The target is a TonB C-terminal domain-containing protein from Hyphomicrobiales.

Target sequence: MPTEGGDELLSYKEIVFGLLERAKQYPQSARERGAHGSAVVSFTLNDAGDLTNVSLLQSSGETDLDIESLALVSRAAPFPRPPLGAQRSFAAEITFGLERND

Starting minibinder sequence: QTETATTTIKLFSLDPDNPEEIGYFFIILFRKAKNGKVNPRRFARIIIRMIKKLLKRKGNSKKSKRLIKLLIKMLKALLKFIRKKKQ

In silico complex, binder last:
């Protein structure tokens, strides 16, 4: 199990990052086509921690990776209530990479 | 043979308390906009929103004021780019 109580020892940004990390995946259809790329998604959390203003700022060049990038942010919800003064507006650069193993 | 599929995340705070991080992120986006990867009208709106957010703050630091100047420069350059790419 991930850390219990560790969320209060981390900055809010670190908590948000951790939730995004837990939600990441590589769509199977993209893997099978050899598709790769980077997308940039911006998002804001309100005072309750609800996800608002989600936008795709940069396309990866692949529709399924762009959809996955938006889905990743949504799937990371729910986010905890931000403490007073916490950073609540973010951008994520999400890179889908493929490496050939010999 | 096998392929290794990875998903990597870089997270940037766009909060006005981090003007240097905001500046770095916007420089990255500006380069992407010049390469056709970012919708320039949408990017212009994002720049304007950030400038407004920074101007609403009381007691902007020297770093925040530099960021505002940088963003205005980017906005002017972007608007010239949009006019040249008009279709």
């Amino acid at each position: 199990m991930p850390t219990e109580g560790g969320d209060e020892l981390l900055s809010y940004k670190e908590i948000v990052f951790g939730l995004l990390e837990r939600a990441k995946q590589y769509p199977q259809s993209a893997r099978e086509r050899g598709a790769h790329g980077s997308a940039v998604v911006s998002f804001t959390l309100n005072d309750a921690g609800d996800l608002t203003n989600v936008s795709l700022l940069q396309s990866s060049g692949e529709t399924d990776l762009d959809i996955e990038s938006l889905a990743l942010v949504s799937r990371a919800a729910p986010f905890p209530r931000p403490p007073l003064g916490a950073q609540r507006s973010f951008a994520a650069e999400i890179t889908f990479g493929l490496e050939r193993n010999d | 043979q096998t392929e290794t599929a990875t998903t990597t995340i870089k997270l940037f705070s766009l909060d006005p308390d981090n003007p240097e991080e905001i500046g770095y992120f916007f420089i990255i986006l500006f380069r992407k906009a010049k390469n056709g990867k970012v919708n320039p009208r949408r990017f212009a709106r994002i720049i304007i929103r950030m400038i407004k957010k920074l101007l609403k703050r009381k007691g902007n630091s020297k770093k925040s004021k530099r960021l505002i100047k940088l963003l205005i420069k980017m906005l002017k350059a972007l608007l010239k780019f949009i006019r040249k790419k008009k279709q």

All structures and binding effects described here come from computation, not from measurement.

Is tighter or looser binding predicted after the binder replacement F12A? Looser. Position 12 lies in the binder's strand, and its backbone hydrogen bond to target A91 survives the loss of the ring. The losses appear elsewhere: binder S13 and D15 give up interactions with target Q87, and binder F25 leaves target L57, although S13 now touches target F90. The ring may therefore help hold other parts of the binder in place. The starting sequence remains the working design.

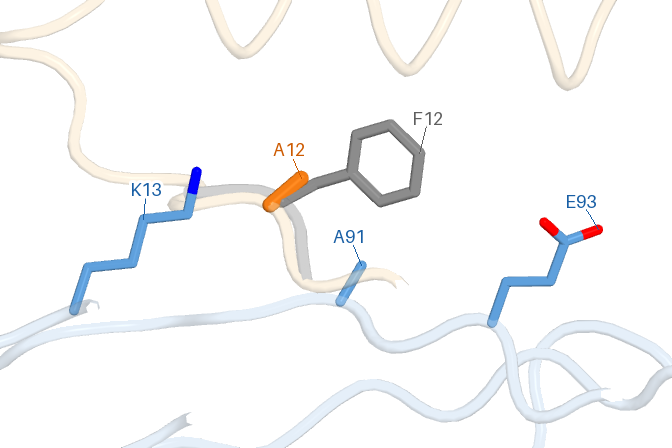
F12A near target K13, A91 and E93, with the old side chain in gray, the new one in orange and target residues in blue. These views use one predicted model apiece and draw its polar contacts as dashes; a bond that most other predictions lack is treated as absent in the text.

Does S13F hurt the binder's predicted binding? No, it helps. The serine at this end of the strand touches target Q87 and forms a hydrogen bond with it. Phenylalanine gives that up and lies against target L9, K13, R88 and F90. Leucine, an aromatic ring and the carbon stems of lysine and arginine all offer nonpolar surface, which probably suits a hydrophobic side chain better than a hydroxyl group. S13F enters the working design.

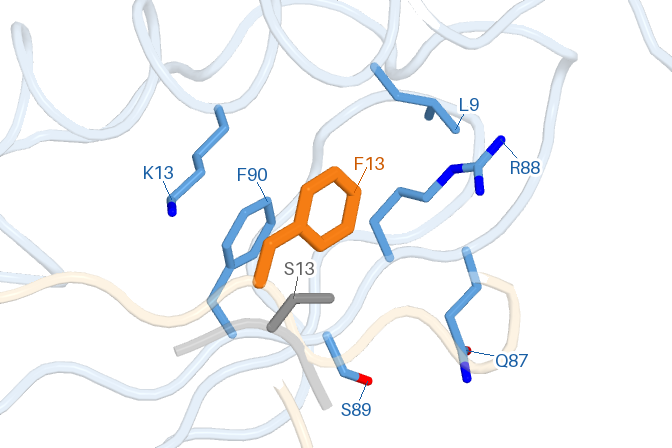
S13F among target L9, K13, Q87, R88 and F90.

True or false: with L11I/F12M, the binder is no longer expected to bind as well as the working design. True, it is predicted to bind far less well. Before the change, binder L11 nestles among target K13, V16, F17, L20, F43 and F90, while binder F12 rests on target A91 and bonds to its backbone. The variant cannot be placed reliably on the target, so there are no new contacts to compare. Branching near the backbone at 11, the missing ring at 12, or both could be responsible. Neither replacement is kept.

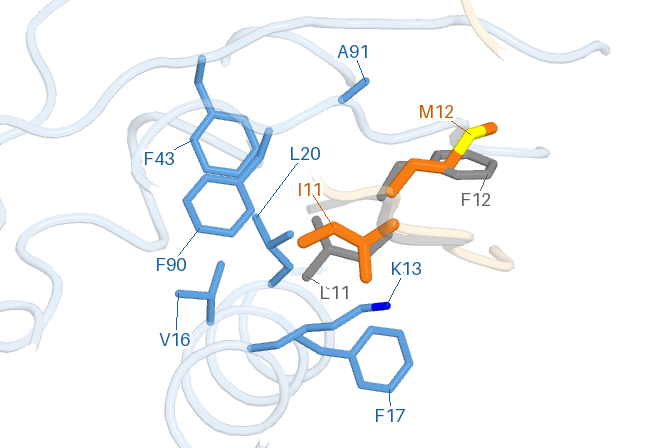
L11I/F12M with target K13, V16, F17, L20, F43, F90 and A91.

For the E3I/F13A variant, in which direction does modelled binding move, if at all? There is no clear change. Near the start of the binder's strand, position 3 exchanges contact with target R100 for target L98. Alanine at 13 keeps only target F90 from the ring's former partners, while binder D15 gains contact with target R88 and a hydrogen bond to the backbone of target S89. A small nonpolar residue may be enough at 13, though the two replacements could also offset each other. The working design stays as it is.

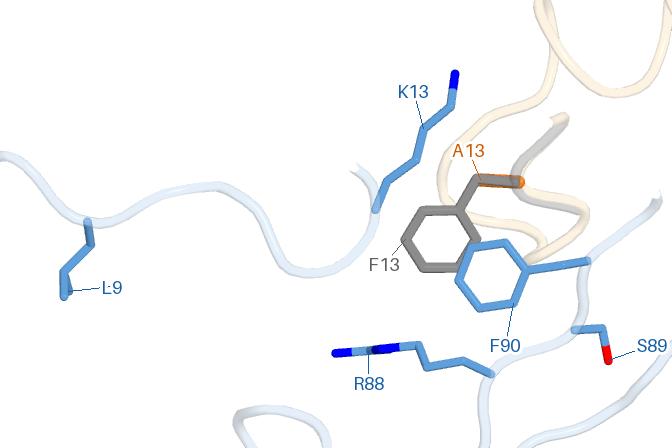
F13A beside target L9, K13, R88, S89 and F90.

Tighter or looser predicted binding after A5P/L11F? Tighter. Proline at binder strand position 5 touches target Y26 and R31, as alanine does, and the neighbouring binder T6 gains a hydrogen bond to the backbone of target G97. Phenylalanine at 11 meets the same target residues as leucine, including V16, F17, F43 and F90. The larger ring plausibly fills this aromatic pocket more completely, and proline may stiffen the chain, but this step cannot separate their effects. Both replacements are carried forward.

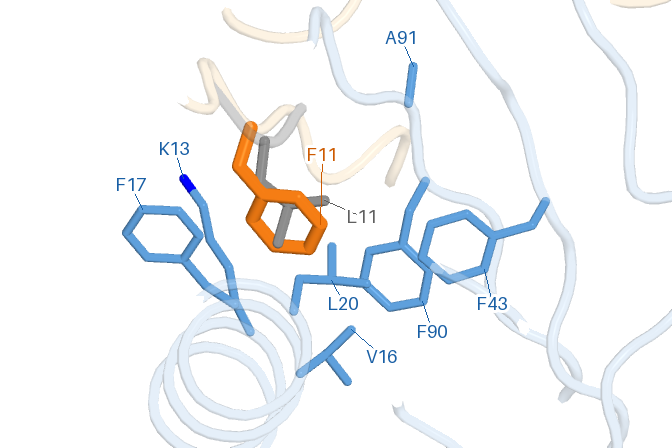
L11F surrounded by target K13, V16, F17, L20, F43 and F90.

Does L29Q hurt binding in the prediction? Yes, and badly. L29, in the binder's first helix, only grazes target V40 and L57, and glutamine is similarly marginal beside target V40 and Q58. Nearby, however, binder K32 loses target V40, binder K37 loses target Q58, and binder R42 loses its hydrogen bond to the backbone of target L56. A polar amide may unsettle the hydrophobic packing that positions this side of the binder. The working design keeps leucine.

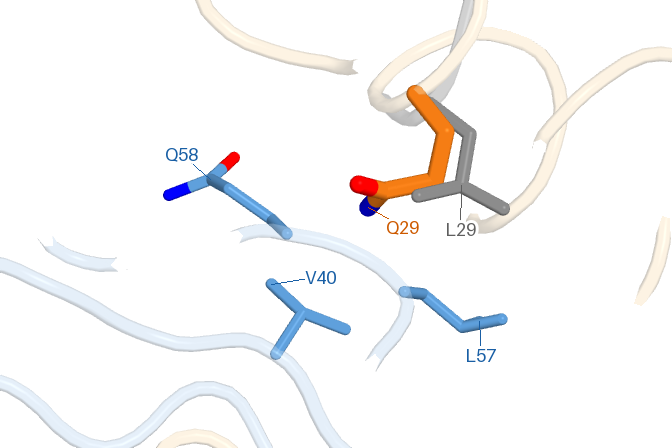
L29Q facing target V40, L57 and Q58.

True or false: E3I on its own leaves the binder with weaker predicted binding than the working design. False; it is expected to bind about as well. Glutamate at this strand position touches target L98 and R100, whereas isoleucine touches only L98. Exchanging a charge for a hydrocarbon makes little difference, which suggests that this side chain is peripheral to the interface. The replacement is not adopted.

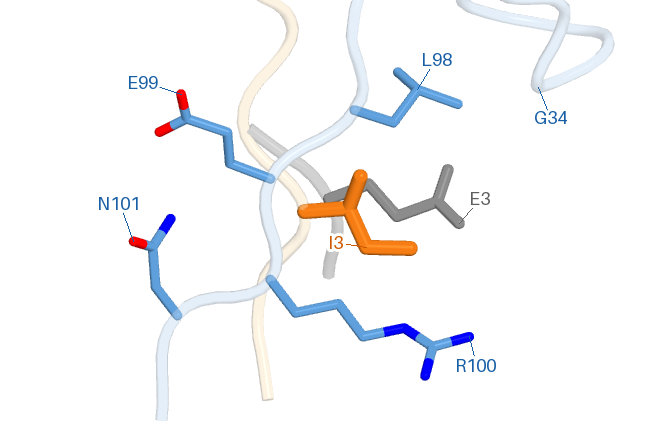
E3I alongside target L98, E99, R100 and N101.

For I9V/F25M, what is the direction of any change in computed binding? Steeply downward. I9, on the binder's strand, contacts target F17, L20, K24 and L72, and F25, on its first helix, covers target V40, L57 and A91. No dependable bound arrangement emerges for the variant. Valine is shorter than isoleucine and methionine lacks a rigid ring, so two largely hydrophobic patches may be disturbed at once, with the share of each unknown. Both replacements are discarded.

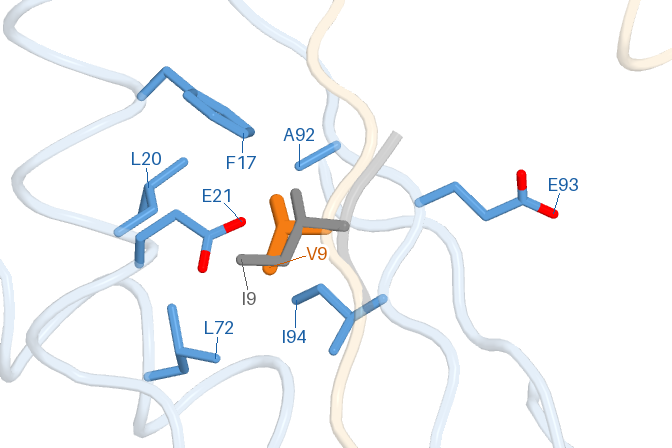
I9V near target F17, L20, L72, A92 and I94.

Is binding predicted to be tighter or looser after L14I? Much looser. L14 sits in the loop just after the binder's strand, touching target S89 and F90 and making a backbone hydrogen bond with S89. With isoleucine, the binder's position on the target becomes uncertain. The two side chains are equal in size and similarly greasy, so shape is the likely issue: a branch next to the backbone may hinder the conformation this loop needs. The working design retains L14.

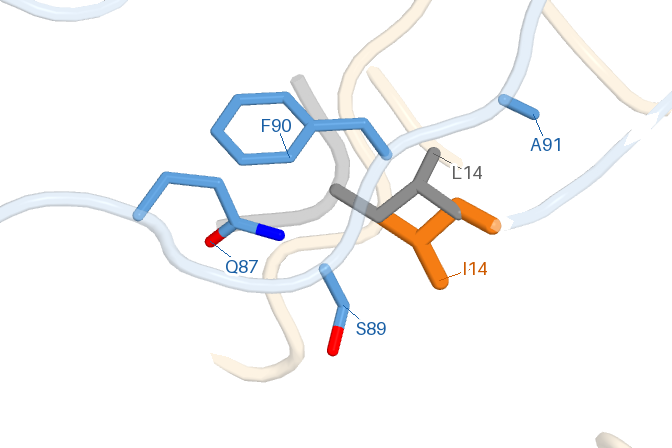
L14I next to target Q87, S89, F90 and A91.

Does P5E hurt the modelled binding? No, it is essentially unchanged. Glutamate keeps the proline's contacts with target Y26 and R31 and adds a salt bridge to R31, while binder T7 loses its hydrogen bond to the backbone of target Q25. The gain and loss may cancel, or the new charge pair may be worth little because water competes for both partners. Proline stays in the working design.

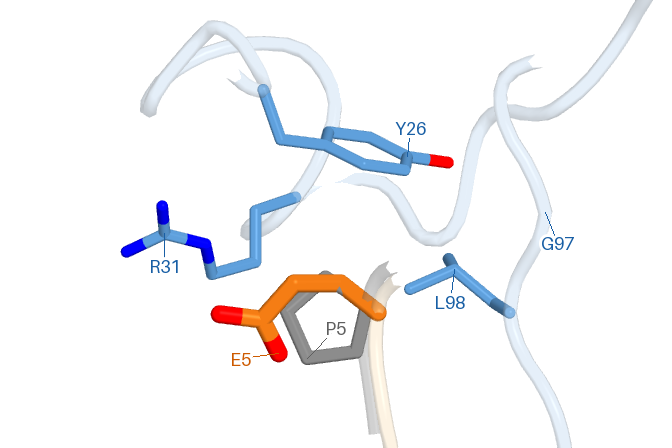
P5E with target Y26, R31, G97 and L98.

True or false: with F25W, predicted binding falls short of the working design's. True, by a wide margin. The phenylalanine on the binder's first helix lies against V40, L57 and A91 in the target's strands, but the tryptophan variant yields no trustworthy model of the complex. Its larger double ring may not fit the space between helix and sheet. Since methionine here also belongs to a variant that fares poorly, the site may be particular about shape. F25 is retained.

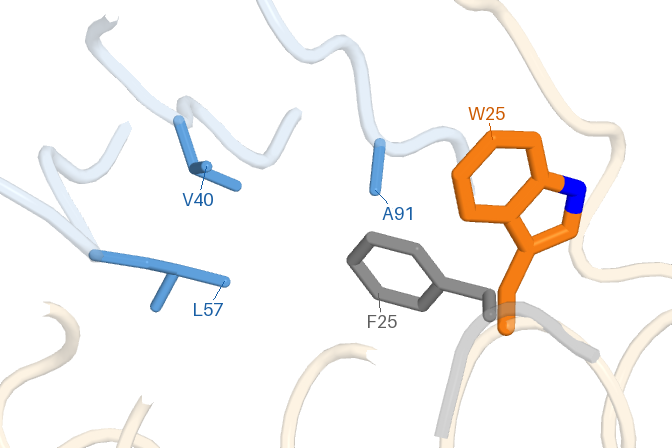
F25W opposite target V40, L57 and A91.

For F12Y/F13A/I28R/N39M, which way, if either, does predicted binding go? Upward: it improves. In the binder's strand, Y12 preserves the contact and backbone bond with target A91, while A13 holds target K13 and F90 but no longer reaches L9 or R88. The other two positions start with no lasting target contact. Now R28, in the first helix, forms a salt bridge with target E93, and M39, in a binder loop, lies against target L56 and L57 and makes a backbone hydrogen bond with L57.

Binder L29 also settles onto target V40 and L57, although some interactions disappear, including the salt bridge from binder D15 to target R88. A broader grip on the target's sheet is a plausible explanation, but no single replacement can take the credit. All four join the working design.

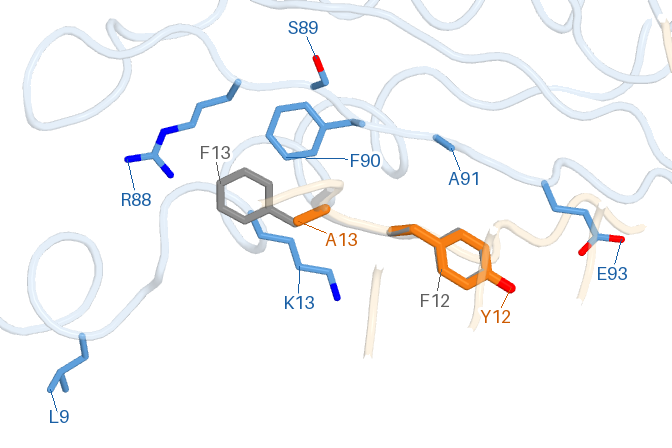
F12Y/F13A among target L9, K13, R88, F90, A91 and E93.

Should we expect tighter or looser binding after Y12L/R28Y? Far looser, in the prediction. Binder Y12 leans on target A91, and binder R28 pairs with the negative charge of target E93. The variant has no reliable placement from which to read new contacts. Tyrosine cannot supply that salt bridge, and leucine removes the ring at 12, as in the earlier alanine and methionine variants. Either loss could matter, and neither replacement is kept.

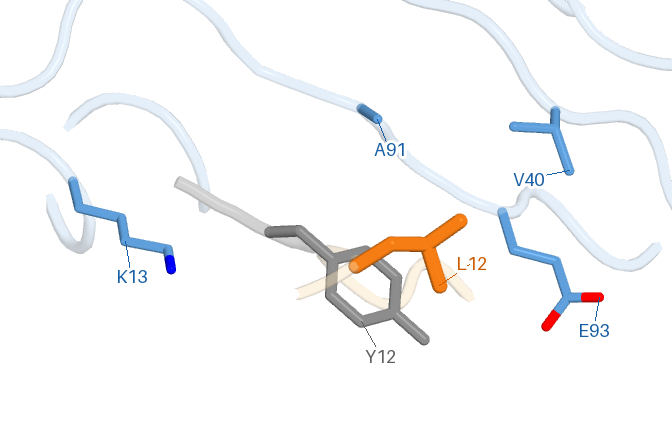
Y12L near target K13, V40, A91 and E93.

Does L14H/L29A hurt the binder's computed binding? Yes, severely. In the working design, loop residue L14 meets target S89 and F90, and helix residue L29 meets target V40 and L57. How the variant would sit on the target is unresolved. Histidine brings a polar ring and alanine removes hydrophobic bulk, each at a position that has already proved sensitive alone, so both may contribute. The two leucines stay.

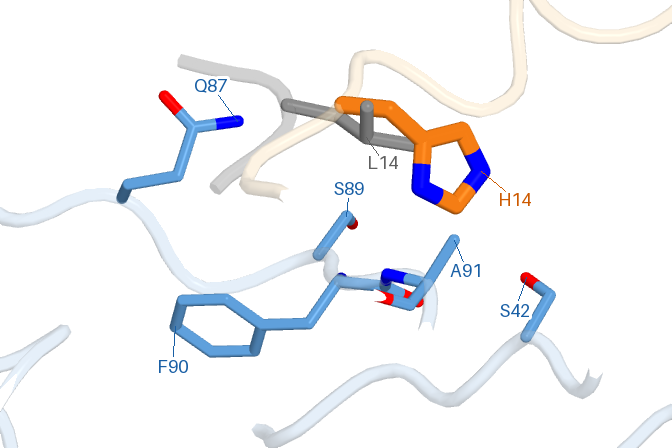
L14H beside target S42, Q87, S89, F90 and A91.

True or false: with E3K, the binder is predicted to hold the target less well than the working design does. False; the modelled binding is about the same. Glutamate and lysine both touch target L98 from the start of the binder's strand. Negative, nonpolar and positive side chains have now performed similarly here, which suggests that charge at this position matters little. The working design keeps E3.

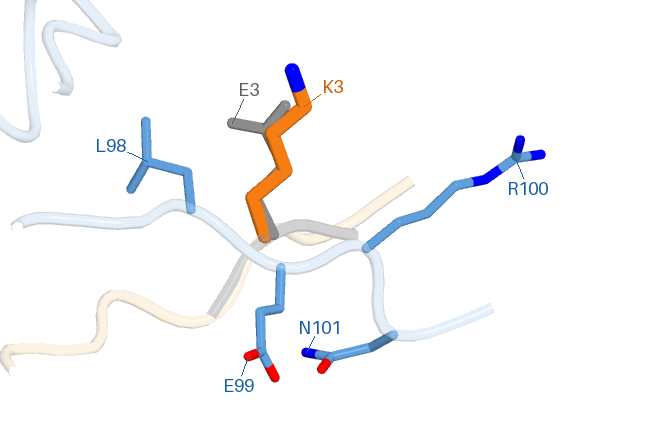
E3K alongside target L98, E99, R100 and N101.

For the F11Y/M39S variant, what is the direction of any predicted change in binding? Downward: it deteriorates greatly. Tyrosine at binder position 11 keeps target F17 and L20 and forms a hydrogen bond with target E21, but loses target K13, V16, F43, F90 and A92. Binder I9 shifts its contacts, and the binder's own E21 loses its salt bridge to target K13. In the loop, serine at 39 gives up the methionine's hold on target L56 and L57, backbone bond included. The tyrosine hydroxyl may draw the ring out of its greasy pocket, but the loss at 39 could matter too. Both replacements are dropped.

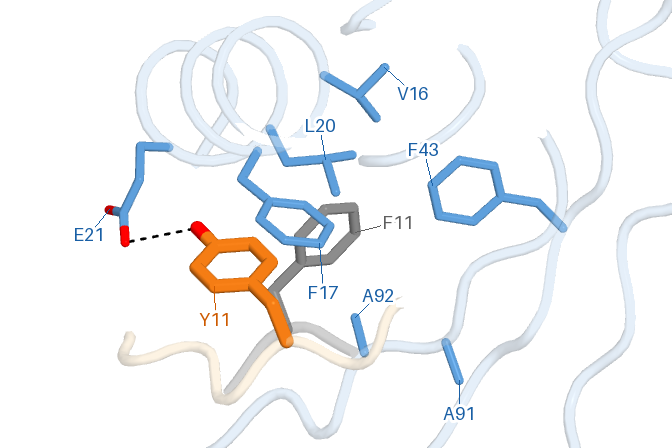
F11Y with target V16, F17, L20, E21, F43 and A92.

The best design overall is thus the one produced by the F12Y/F13A/I28R/N39M step. It differs from the start by A5P/L11F/F12Y/S13A/I28R/N39M and is predicted to bind far better, with a confidently modelled interface.

Final sequence: QTETPTTTIKFYALDPDNPEEIGYFFIRLFRKAKNGKVMPRRFARIIIRMIKKLLKRKGNSKKSKRLIKLLIKMLKALLKFIRKKKQ

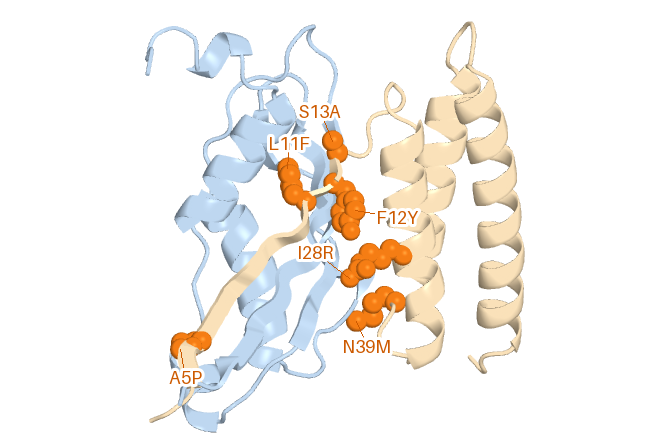
The whole final complex, with the target in pale blue, the binder in pale orange and side chains that differ from the start as orange spheres.

The predictions favor a binder whose strand and flanking residues, from position 2 to 14, pair backbone to backbone with the target from N101 to S89. Along that strand they favor isoleucine at 9 and phenylalanine at 11 against the hydrophobic surface around target F17 and L20, an aromatic ring at 12, a nonpolar residue of either size at 13, and leucine at 14. Binder positions 3 and 5 appear tolerant.

Against the target's sheet, the favored arrangement has binder F25 and L29 covering target V40 and L57. The best design adds arginine at 28 opposite target E93 and methionine at 39 beside target L56 and L57, though these are tested only in combination. The predictions argue against alanine at 12, isoleucine at 14, tryptophan at 25 and glutamine at 29 and, less directly, against isoleucine or tyrosine at 11. At these hydrophobic sites, even a conservative replacement can cost much of the predicted binding.